Nanobody against an Ideonella sakaiensis carrier domain: working through the interface one side chain at a time

The most distinctive feature of this site is a leucine on the target's surface, sitting immediately after the serine that, in carrier domains, typically holds the phosphopantetheine arm. It is a greasy spot in strongly acidic surroundings, with aspartates and glutamates on nearly every side. A binder here has to cover the grease and answer the negative charge at once. The target is a carrier domain-containing protein from Ideonella sakaiensis, and the binder is a nanobody of 119 residues. Nothing here was measured: both the complexes and the binding effects come from computed structures and how favorable their interfaces looked.

Target sequence: METARAWLDRVAEEDFGAGLAGLPEDAKLRDHGLDSLDVLELTMAVEDAFGCEIDDAEVGDIDNVTVGRMLDLLERHAGLRRA

Starting nanobody: QVQLVESGGGLVQPGGSLRLSCAASGFTLSDTNMYWVRQAPGKGPEWLSHMDAENGRIKYTDSVKGRFTISRDNAKNTLYLQMNSLKPDDTAVYYCVAKTGGRHRETYWGQGTQVTVSS

Predicted starting complex, target first:
């Protein structure tokens, strides 16, 4: 089973062209090639892949979503180990 | 040359409705991830609605669910936002945004159209 970190790194690279591998969890996605609209699409990719629904409140401020927040969402909604 | 031109904004009273249009040129709208985004004075941009190119899935931010409806007319290469039950807090410049697909994603913004909700 793919970890949450592996899933995130793979999807960001394959679907968005963004390299997140090796980044600390407090790294903001917007600083690494994923603007807020990309982050929206990424949360929808989680929903589509795992058959879940992620509320705006769970995402928080979309302009400031971090690697760690995405891992939290994947653990919570997809049941993946973090790393 | 990619262009997005928004229209249909204006002054409307609370509770009123407006329909915004976004005429696209230089690309096929139905092949492209499309968004409506607004920006109120002194605030950062706020995404409102998204229409996905690949599967046509539509999503709304919570503050506009049930009041706003995104749609498109592929023959006219035009995106729409129907806005109902407008509130003063909806006052903003409204932008149509396109993100082109593939490995070399590009983001294009229209010029914006002003919506003012006030008595």
């Amino acid at each position: 089973m793919e970890t949450a970190r592996a899933w995130l790194d793979r999807v960001a690279e394959e679907d968005f062209g963004a390299g997140l591998a090796g980044l600390p969890e407090d790294a903001k996605l917007r600083d690494h090639g994923l603007d807020s609209l990309d982050v929206l699409e990424l949360t929808m990719a989680v929903e589509d892949a795992f058959g879940c629904e992620i509320d705006d409140a769970e995402v928080g401020d979309i302009d400031n979503v971090t690697v760690g927040r995405m891992l939290d969402l994947l653990e919570r909604h997809a049941g993946l180990r973090r790393a | 040359q990619v262009q997005l031109v928004e229209s249909g904004g204006g002054l409307v009273q609370p509770g009123g409705s407006l329909r915004l249009s976004c005429a696209a040129s230089g690309f096929t709208l139905s092949d492209t991830n499309m968004y409506w985004v607004r920006q109120a004075p002194g605030k950062g941009p706020e995404w409102l609605s998204h229409m996905d190119a690949e599967n046509g899935r539509i999503k709304y931010t919570d503050s506009v669910k049930g009041r706003f409806t995104i749609s498109r007319d592929n023959a006219k290469n035009t995106l729409y936002l129907q806005m109902n039950s407008l509130k003063p807090d909806d006052t903003a410049v409204y932008y149509c945004v396109a993100k082109t697909g593939g490995r070399h994603r590009e983001t294009y913004w229209g010029q914006g159209t002003q919506v003012t909700v006030s008595s």

Residues are numbered straight along each chain, not by an antibody scheme. The leucine is the target's L37, with L40, E41 and M44 further along the same helix and E47 and D48 beyond them. In the starting model, the binder's Y35 (CDR1) lay against L37, L40 and E41 and hydrogen-bonded to E41, which N33 also did. H50 (CDR2) covered L40 and M44, while R57 and K59 paired with E47, R57 also reaching D48. In CDR3, V97 sat on L37, K99 bridged to D35 and D38, and R105 covered F16 while pairing with D38 and E41. At the framework edge, W47 touched L40 and I62, T61 hydrogen-bonded to D56, and D62 met D56 through its backbone despite the matching charges.

The first step joined two mutations, K59H/R105K. K59 had rested on the target's M44 and paired with E47; R105 had covered F16 and bridged to D38 and E41. Predicted binding was greatly reduced and the template stayed as it was. The model no longer settled on a reliable placement, so there are no new contacts to compare. Histidine is mostly neutral at ordinary pH, so a weaker answer to E47 may have contributed, but the pair can't be split.

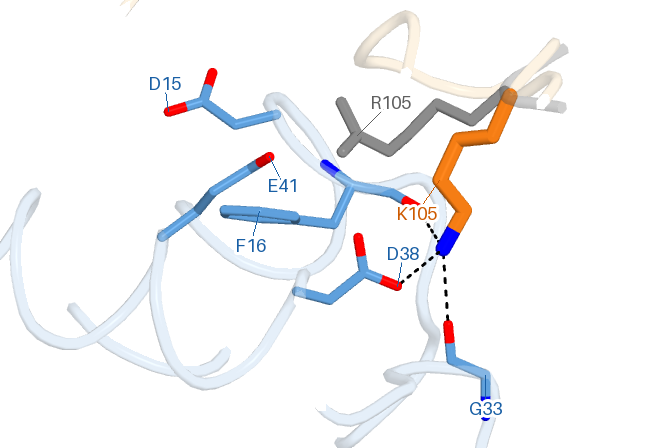
Close-up of R105K, with the old side chain in gray, the new one in orange and target residues D15, F16, G33, D38 and E41 in blue. Each close-up shows one of several predicted models, with close polar atoms joined by dashes; the text follows the consensus of the predictions, so the two can differ.

Next came R57K/R105G. R57 had hydrogen-bonded to the backbone of M44, covered M44 and E47, and formed salt bridges with E47 and D48, while R105 had its contacts with F16, D38 and E41. The result was again a large drop in predicted binding, and the template was kept. No dependable pose came back. Glycine has no side chain to replace the arginine's charge or its cover over F16, which probably hurt, though R57K changed alongside it.

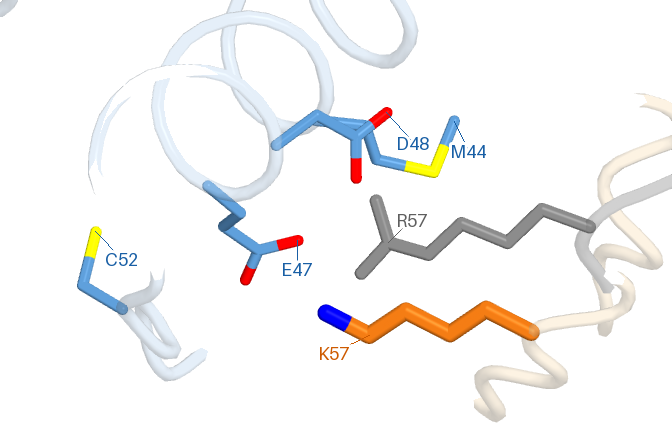
Close-up of R57K, with target residues M44, E47, D48 and C52.

The third step was a single mutation, V97F, at a CDR3 position where valine rested on the target's L37. Predicted binding was greatly reduced, so valine stayed in the template. The model lost confidence in how the two proteins sat together. Phenylalanine is just as greasy but much larger, so the likeliest problem is a lack of room.

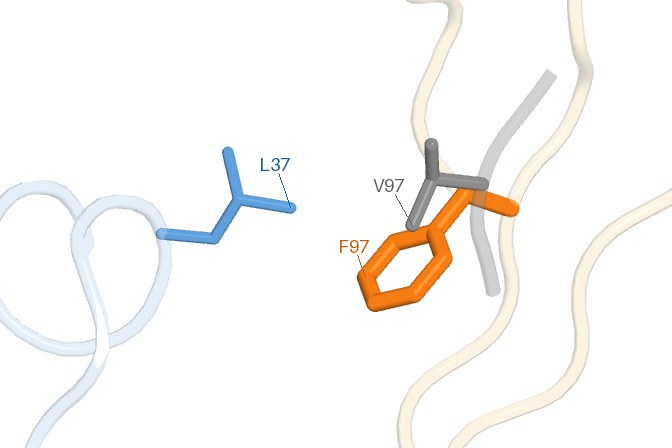
Close-up of V97F beside the target's L37.

Y35K/K59I followed. Y35 had covered L37, L40 and E41 with a hydrogen bond to E41, and K59 had touched M44 and bridged to E47. This pair also left predicted binding far below that of the template, which was unchanged. There was no trustworthy pose to read. Isoleucine can't pair with E47, and lysine gives up the aromatic ring over the leucines; either loss could matter, and the step doesn't say which.

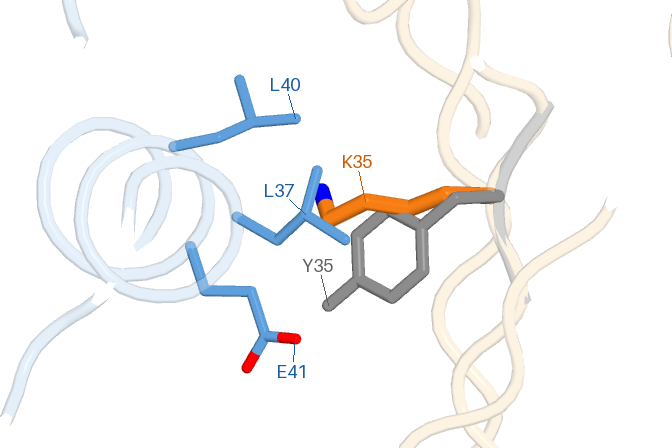
Close-up of Y35K, the variant laid onto the earlier design's pose, with target residues L37, L40 and E41.

Y35M/H50D then altered two neighbors in the middle of the interface: Y35, with the contacts just described, and H50, which had covered L40 and M44. Predicted binding fell heavily and the template held. The placement was again unreliable. An aspartate facing so acidic a surface would be expected to repel it, which is a reasonable suspicion about H50D but not proof, since methionine arrived at the same time.

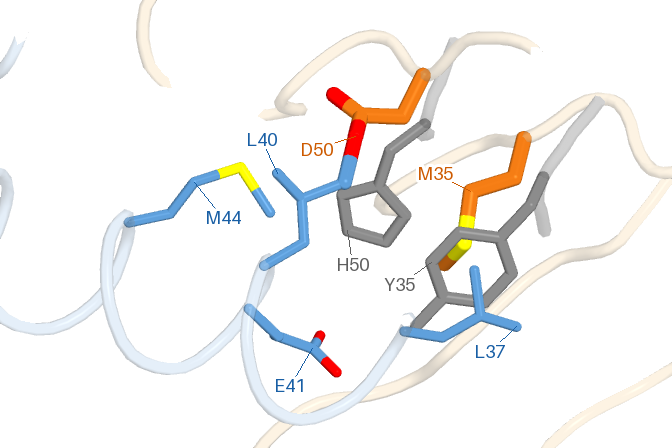
Close-up of Y35M and H50D, with target residues L37, L40, E41 and M44.

N55G/E106S moved to the edges. N55 (CDR2) had come only marginally near the target's D48, and E106 (CDR3) had no lasting contact at all. Predicted binding was improved, and both mutations were carried into the template. Neither new residue made a steady contact, so the contacts don't explain the gain. Removing a negative charge from a binder that faces an acidic target may have helped, but the two mutations were never separated.

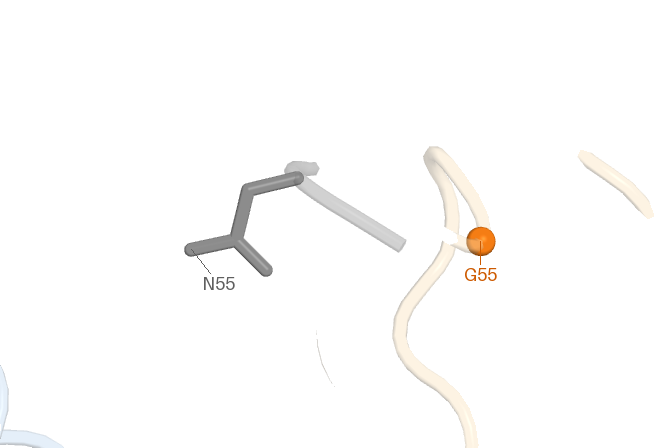
Close-up of N55G, the old binder laid onto the new pose, with no target residue close enough to be drawn.

On this new template, Y35K/R57K was tried. Y35 still covered L37, L40 and E41 and hydrogen-bonded to E41; R57 touched M44 and paired with E47 and D48. Predicted binding was reduced, though less drastically than in most of the earlier losses, and the template stayed put. Here the pose could be read. K35 kept all three neighbors and gained a salt bridge to E41, K57 kept its own contacts, H50 now touched E41, and the binder's K65 paired with E53, while W47 lost I62. The contact list looks nearly as good as before, so it doesn't account for the drop; losing the aromatic ring over the leucines is one possible cause.

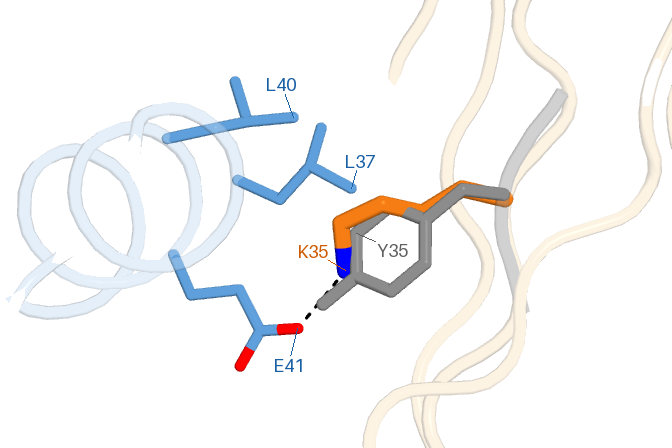
Close-up of Y35K, with target residues L37, L40 and E41.

The next step was N33Q/H50K. In the template N33 only grazed E41, and H50 rested on M44. Predicted binding was greatly reduced, and neither mutation was kept. Q33 still just grazed E41, while K50 touched E41 and M44 and formed a salt bridge with E41. Against that, R105 lost its own bridge to E41, and the binder's D52 ended up near that same glutamate, like charge facing like. The new lysine seems to have taken over a partner already in use rather than adding one.

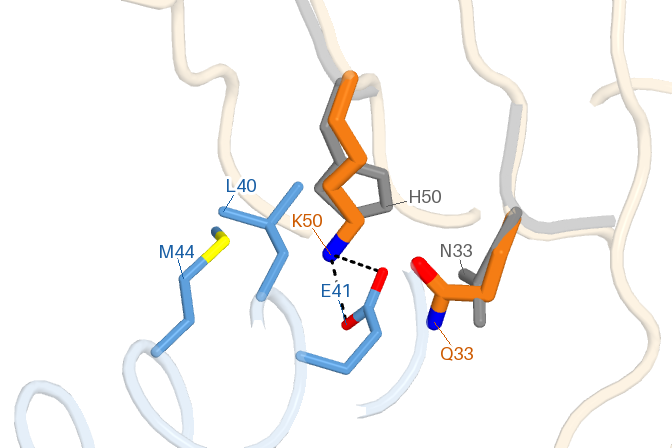
Close-up of H50K and N33Q, with target residues L40, E41 and M44.

Y35K/R105Y came after that, replacing the ring over L37, L40 and E41 and the arginine that covered F16 and paired with D38 and E41. The outcome was another large loss of predicted binding, with no change to the template. The model gave no firm placement. Tyrosine can cover a phenylalanine but carries no positive charge for D38 and E41, a plausible part of the loss alongside Y35K.

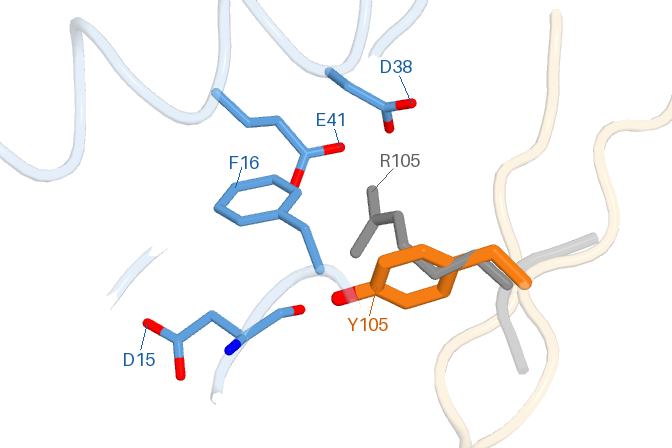
Close-up of R105Y, the variant laid onto the earlier design's pose, with target residues D15, F16, D38 and E41.

Y35R tested that CDR1 position by itself, again swapping out the tyrosine on L37, L40 and E41. Predicted binding was greatly reduced and the template was retained. No reliable pose emerged. Arginine could in principle pair with E41, so charge alone evidently didn't suffice; a long charged chain is probably a poor cover for two leucines.

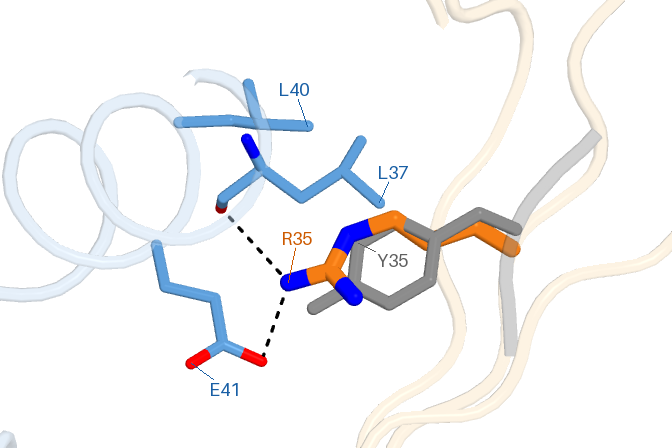
Close-up of Y35R, with target residues L37, L40 and E41.

D52S/K99R turned to CDR2 and CDR3. D52 had no steady contact with the target, while K99 bridged to D35 and D38 and lay against L37 and D38. Predicted binding dropped by a wide margin, and the template remained the same. R99 kept both bridges and its hold on L37, and R105 gained a hydrogen bond to the backbone of F16. But R105 lost its bridge to E41, and V97 came off L37. The bulkier arginine may have disturbed its neighbors.

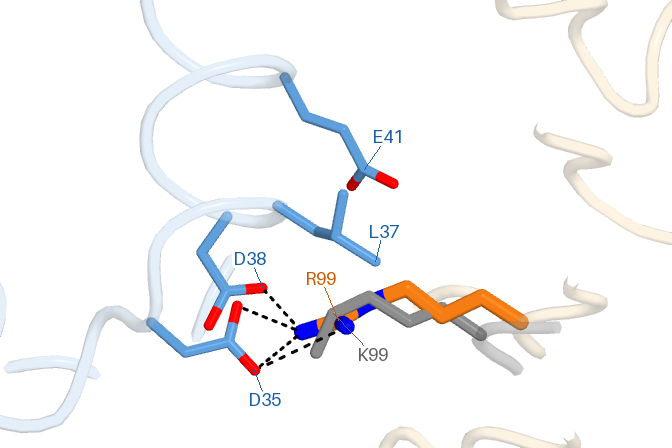
Close-up of K99R, with target residues D35, L37, D38 and E41.

K59M was a single mutation at the lysine that covered M44 and paired with E47. Predicted binding was greatly reduced, so K59 stayed. The pose was no longer dependable. Methionine is similar in length and could still meet M44, but it has no charge for E47, and that is the likeliest reason.

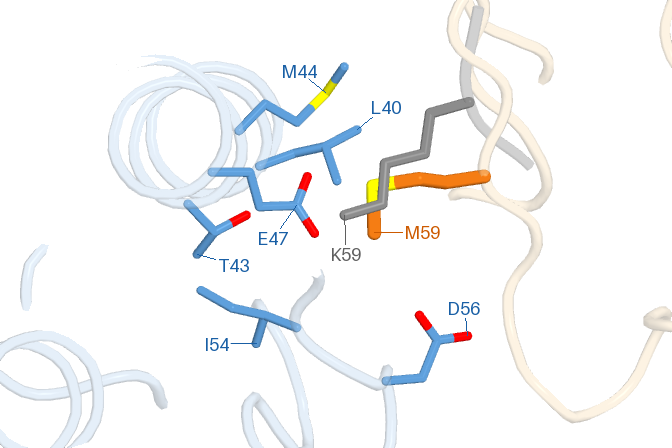
Close-up of K59M, with target residues L40, T43, M44, E47, I54 and D56.

H50G, also alone, removed the side chain that rested on M44. The effect was a large reduction in predicted binding, and the template kept its histidine. G50 made no steady contact, and R57 touching E47 was the only gain. An uncovered patch beside M44 is the simple explanation.

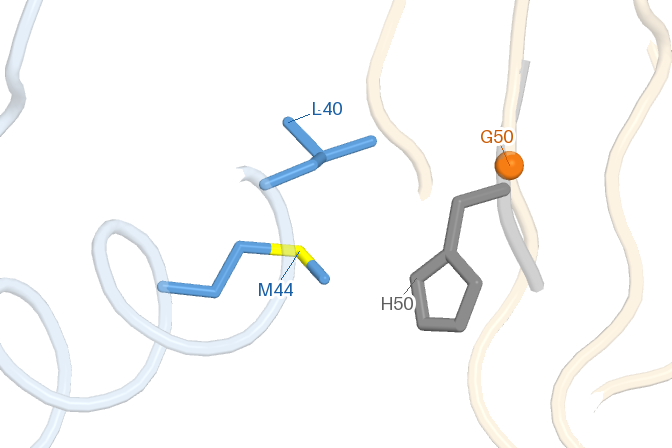
Close-up of H50G, with target residues L40 and M44.

K99R was then tried without D52S, again replacing the lysine on D35, L37 and D38. Predicted binding was reduced, but less severely than with D52S present, and the template didn't change. R99 bridged to D35, D38 and E41, and R105 picked up hydrogen bonds to the backbones of F16 and G33 while losing its bridge to E41. The two arginines apparently competed for one glutamate. D52S seems not to have helped K99R.

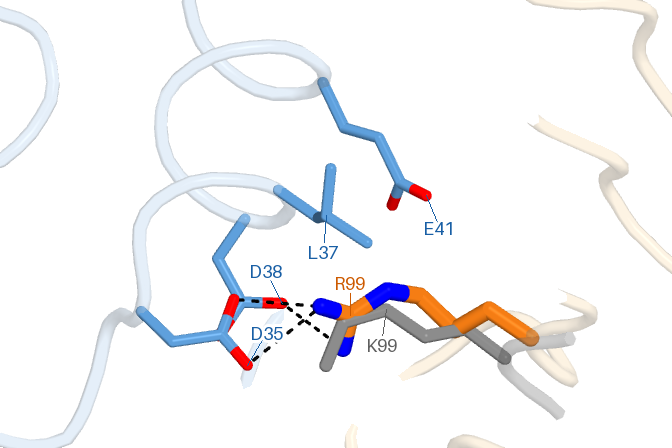
Close-up of K99R, with target residues D35, L37, D38 and E41.

Y35F took a single hydroxyl off the residue that covered L37, L40 and E41 and hydrogen-bonded to E41. Predicted binding was improved, and F35 entered the template. The ring kept all three neighbors, and H50 now touched E41 and hydrogen-bonded to it. With leucines beneath it, a fully nonpolar ring is a sensible fit, and E41 still had a partner.

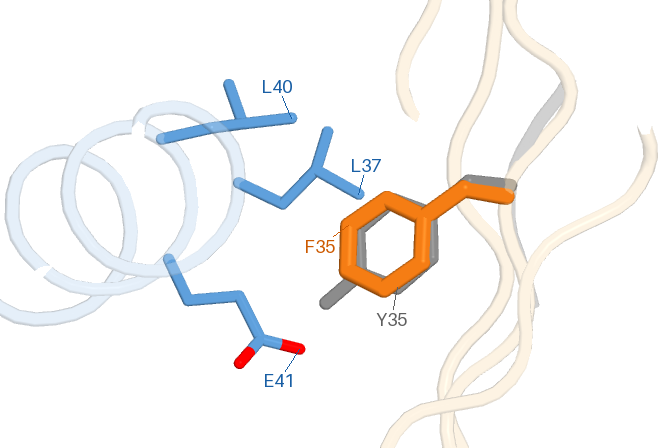
Close-up of Y35F, with target residues L37, L40 and E41.

E54G/G101R changed two residues, one in CDR2 and one in CDR3, that had no steady contact with the target. Predicted binding was improved, and both mutations joined the template. Neither G54 nor R101 made a lasting contact either, so the contacts leave the gain unexplained. One negative charge fewer and one positive charge more may suit an acidic partner at a distance, but this is only an inference and credit can't be divided.

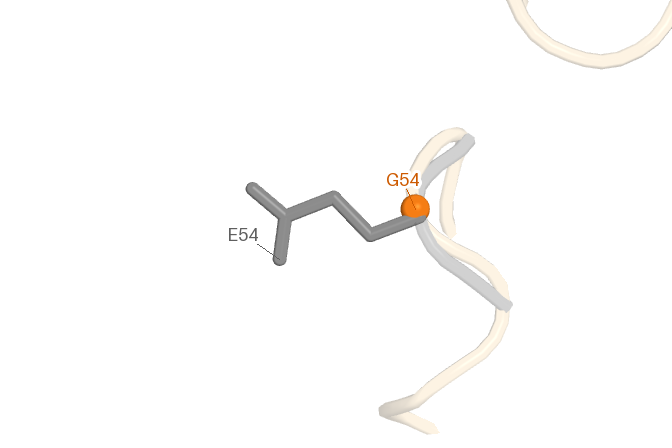
Close-up of E54G, with no target residue close enough to be drawn.

K99H/G102H reworked CDR3. K99 bridged to D35 and D38 and covered L37; G102 only skimmed D15 and F16. Predicted binding was greatly reduced and the template was left alone. H99 touched L37, D38 and E41 with a hydrogen bond to D38, H102 skimmed E14 and D15, and R101 reached F16. Both salt bridges were gone, however, and V37 and V97 left L37 while R57 left M44. Swapping a full charge for a mostly neutral ring probably cost more than it returned.

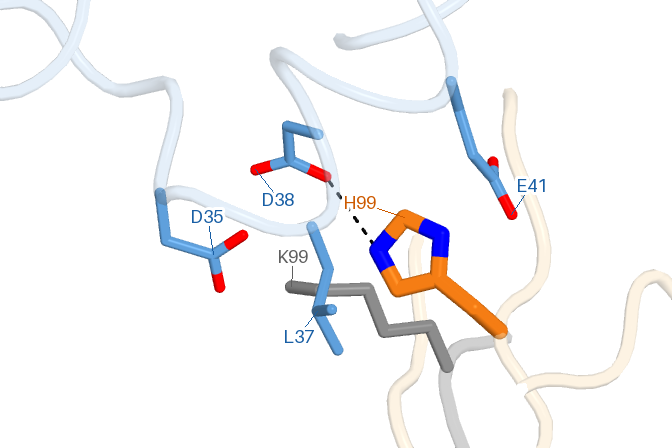
Close-up of K99H, with target residues D35, L37, D38 and E41.

F35Y/G102N put the hydroxyl back at position 35, where F35 covered L37, L40 and E41, and changed G102, which still only skimmed D15 and F16. Predicted binding was reduced, and the template kept F35 and G102. Y35 regained its hydrogen bond to E41, but H50 lost its own; N102 had no steady contact, and R103 touched G17. The tyrosine appears to have displaced H50 from E41, though G102N may share the blame.

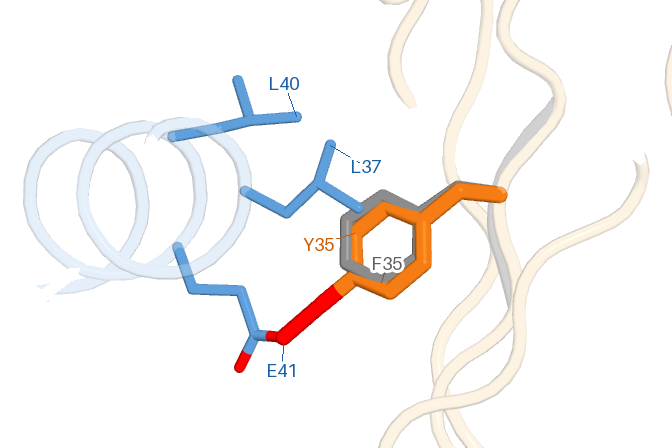
Close-up of F35Y, with target residues L37, L40 and E41.

The best design overall was therefore the template after E54G/G101R, carrying Y35F, E54G, N55G, G101R and E106S relative to the start. Its predicted binding was greatly improved over the starting nanobody, and its modelled interface was a confident one, including a salt bridge from R103 to the target's E13.

Final design: QVQLVESGGGLVQPGGSLRLSCAASGFTLSDTNMFWVRQAPGKGPEWLSHMDAGGGRIKYTDSVKGRFTISRDNAKNTLYLQMNSLKPDDTAVYYCVAKTRGRHRSTYWGQGTQVTVSS

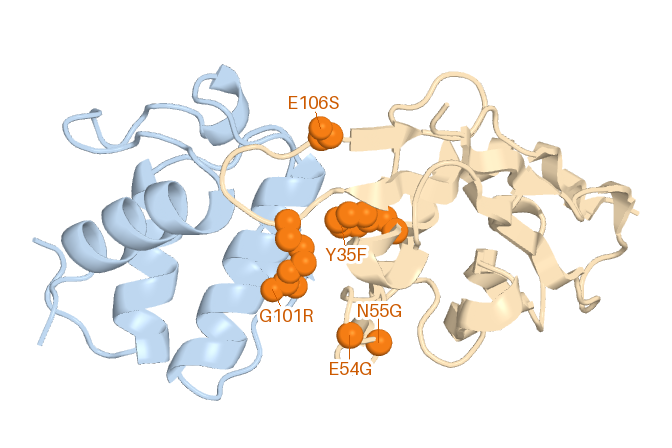
The whole final complex, target in pale blue and binder in pale orange, with the side chains that differ from the start shown as orange spheres.

What this target wants, as far as the predictions go, is a small greasy center held by positive charges. Position 35 favors a flat, nonpolar ring over L37 and L40: phenylalanine did better than tyrosine, arginine alone did much worse, and lysine and methionine appeared only in losing pairs. Position 97 favors something small like valine. Position 50 favors histidine, which covers M44 and can share E41; removing its side chain was costly, and aspartate and lysine lost in company. Position 59 favors a lysine for E47, since methionine alone failed. Position 99 also favors lysine, for D35 and D38, because arginine bridged well yet upset R105. R57 and R105 look valuable for E47 and D48, and for F16, D38 and E41, but every change to them came with another mutation, so that is less certain. Away from the contacts, the predictions favored shedding negative charge at 54 and 106 and adding positive charge at 101, always in pairs, while D52S gave no sign of the same benefit. The things to avoid are oversized side chains on L37, neutral replacements for the charged anchors, and new positive groups that compete for E41 when it already has partners.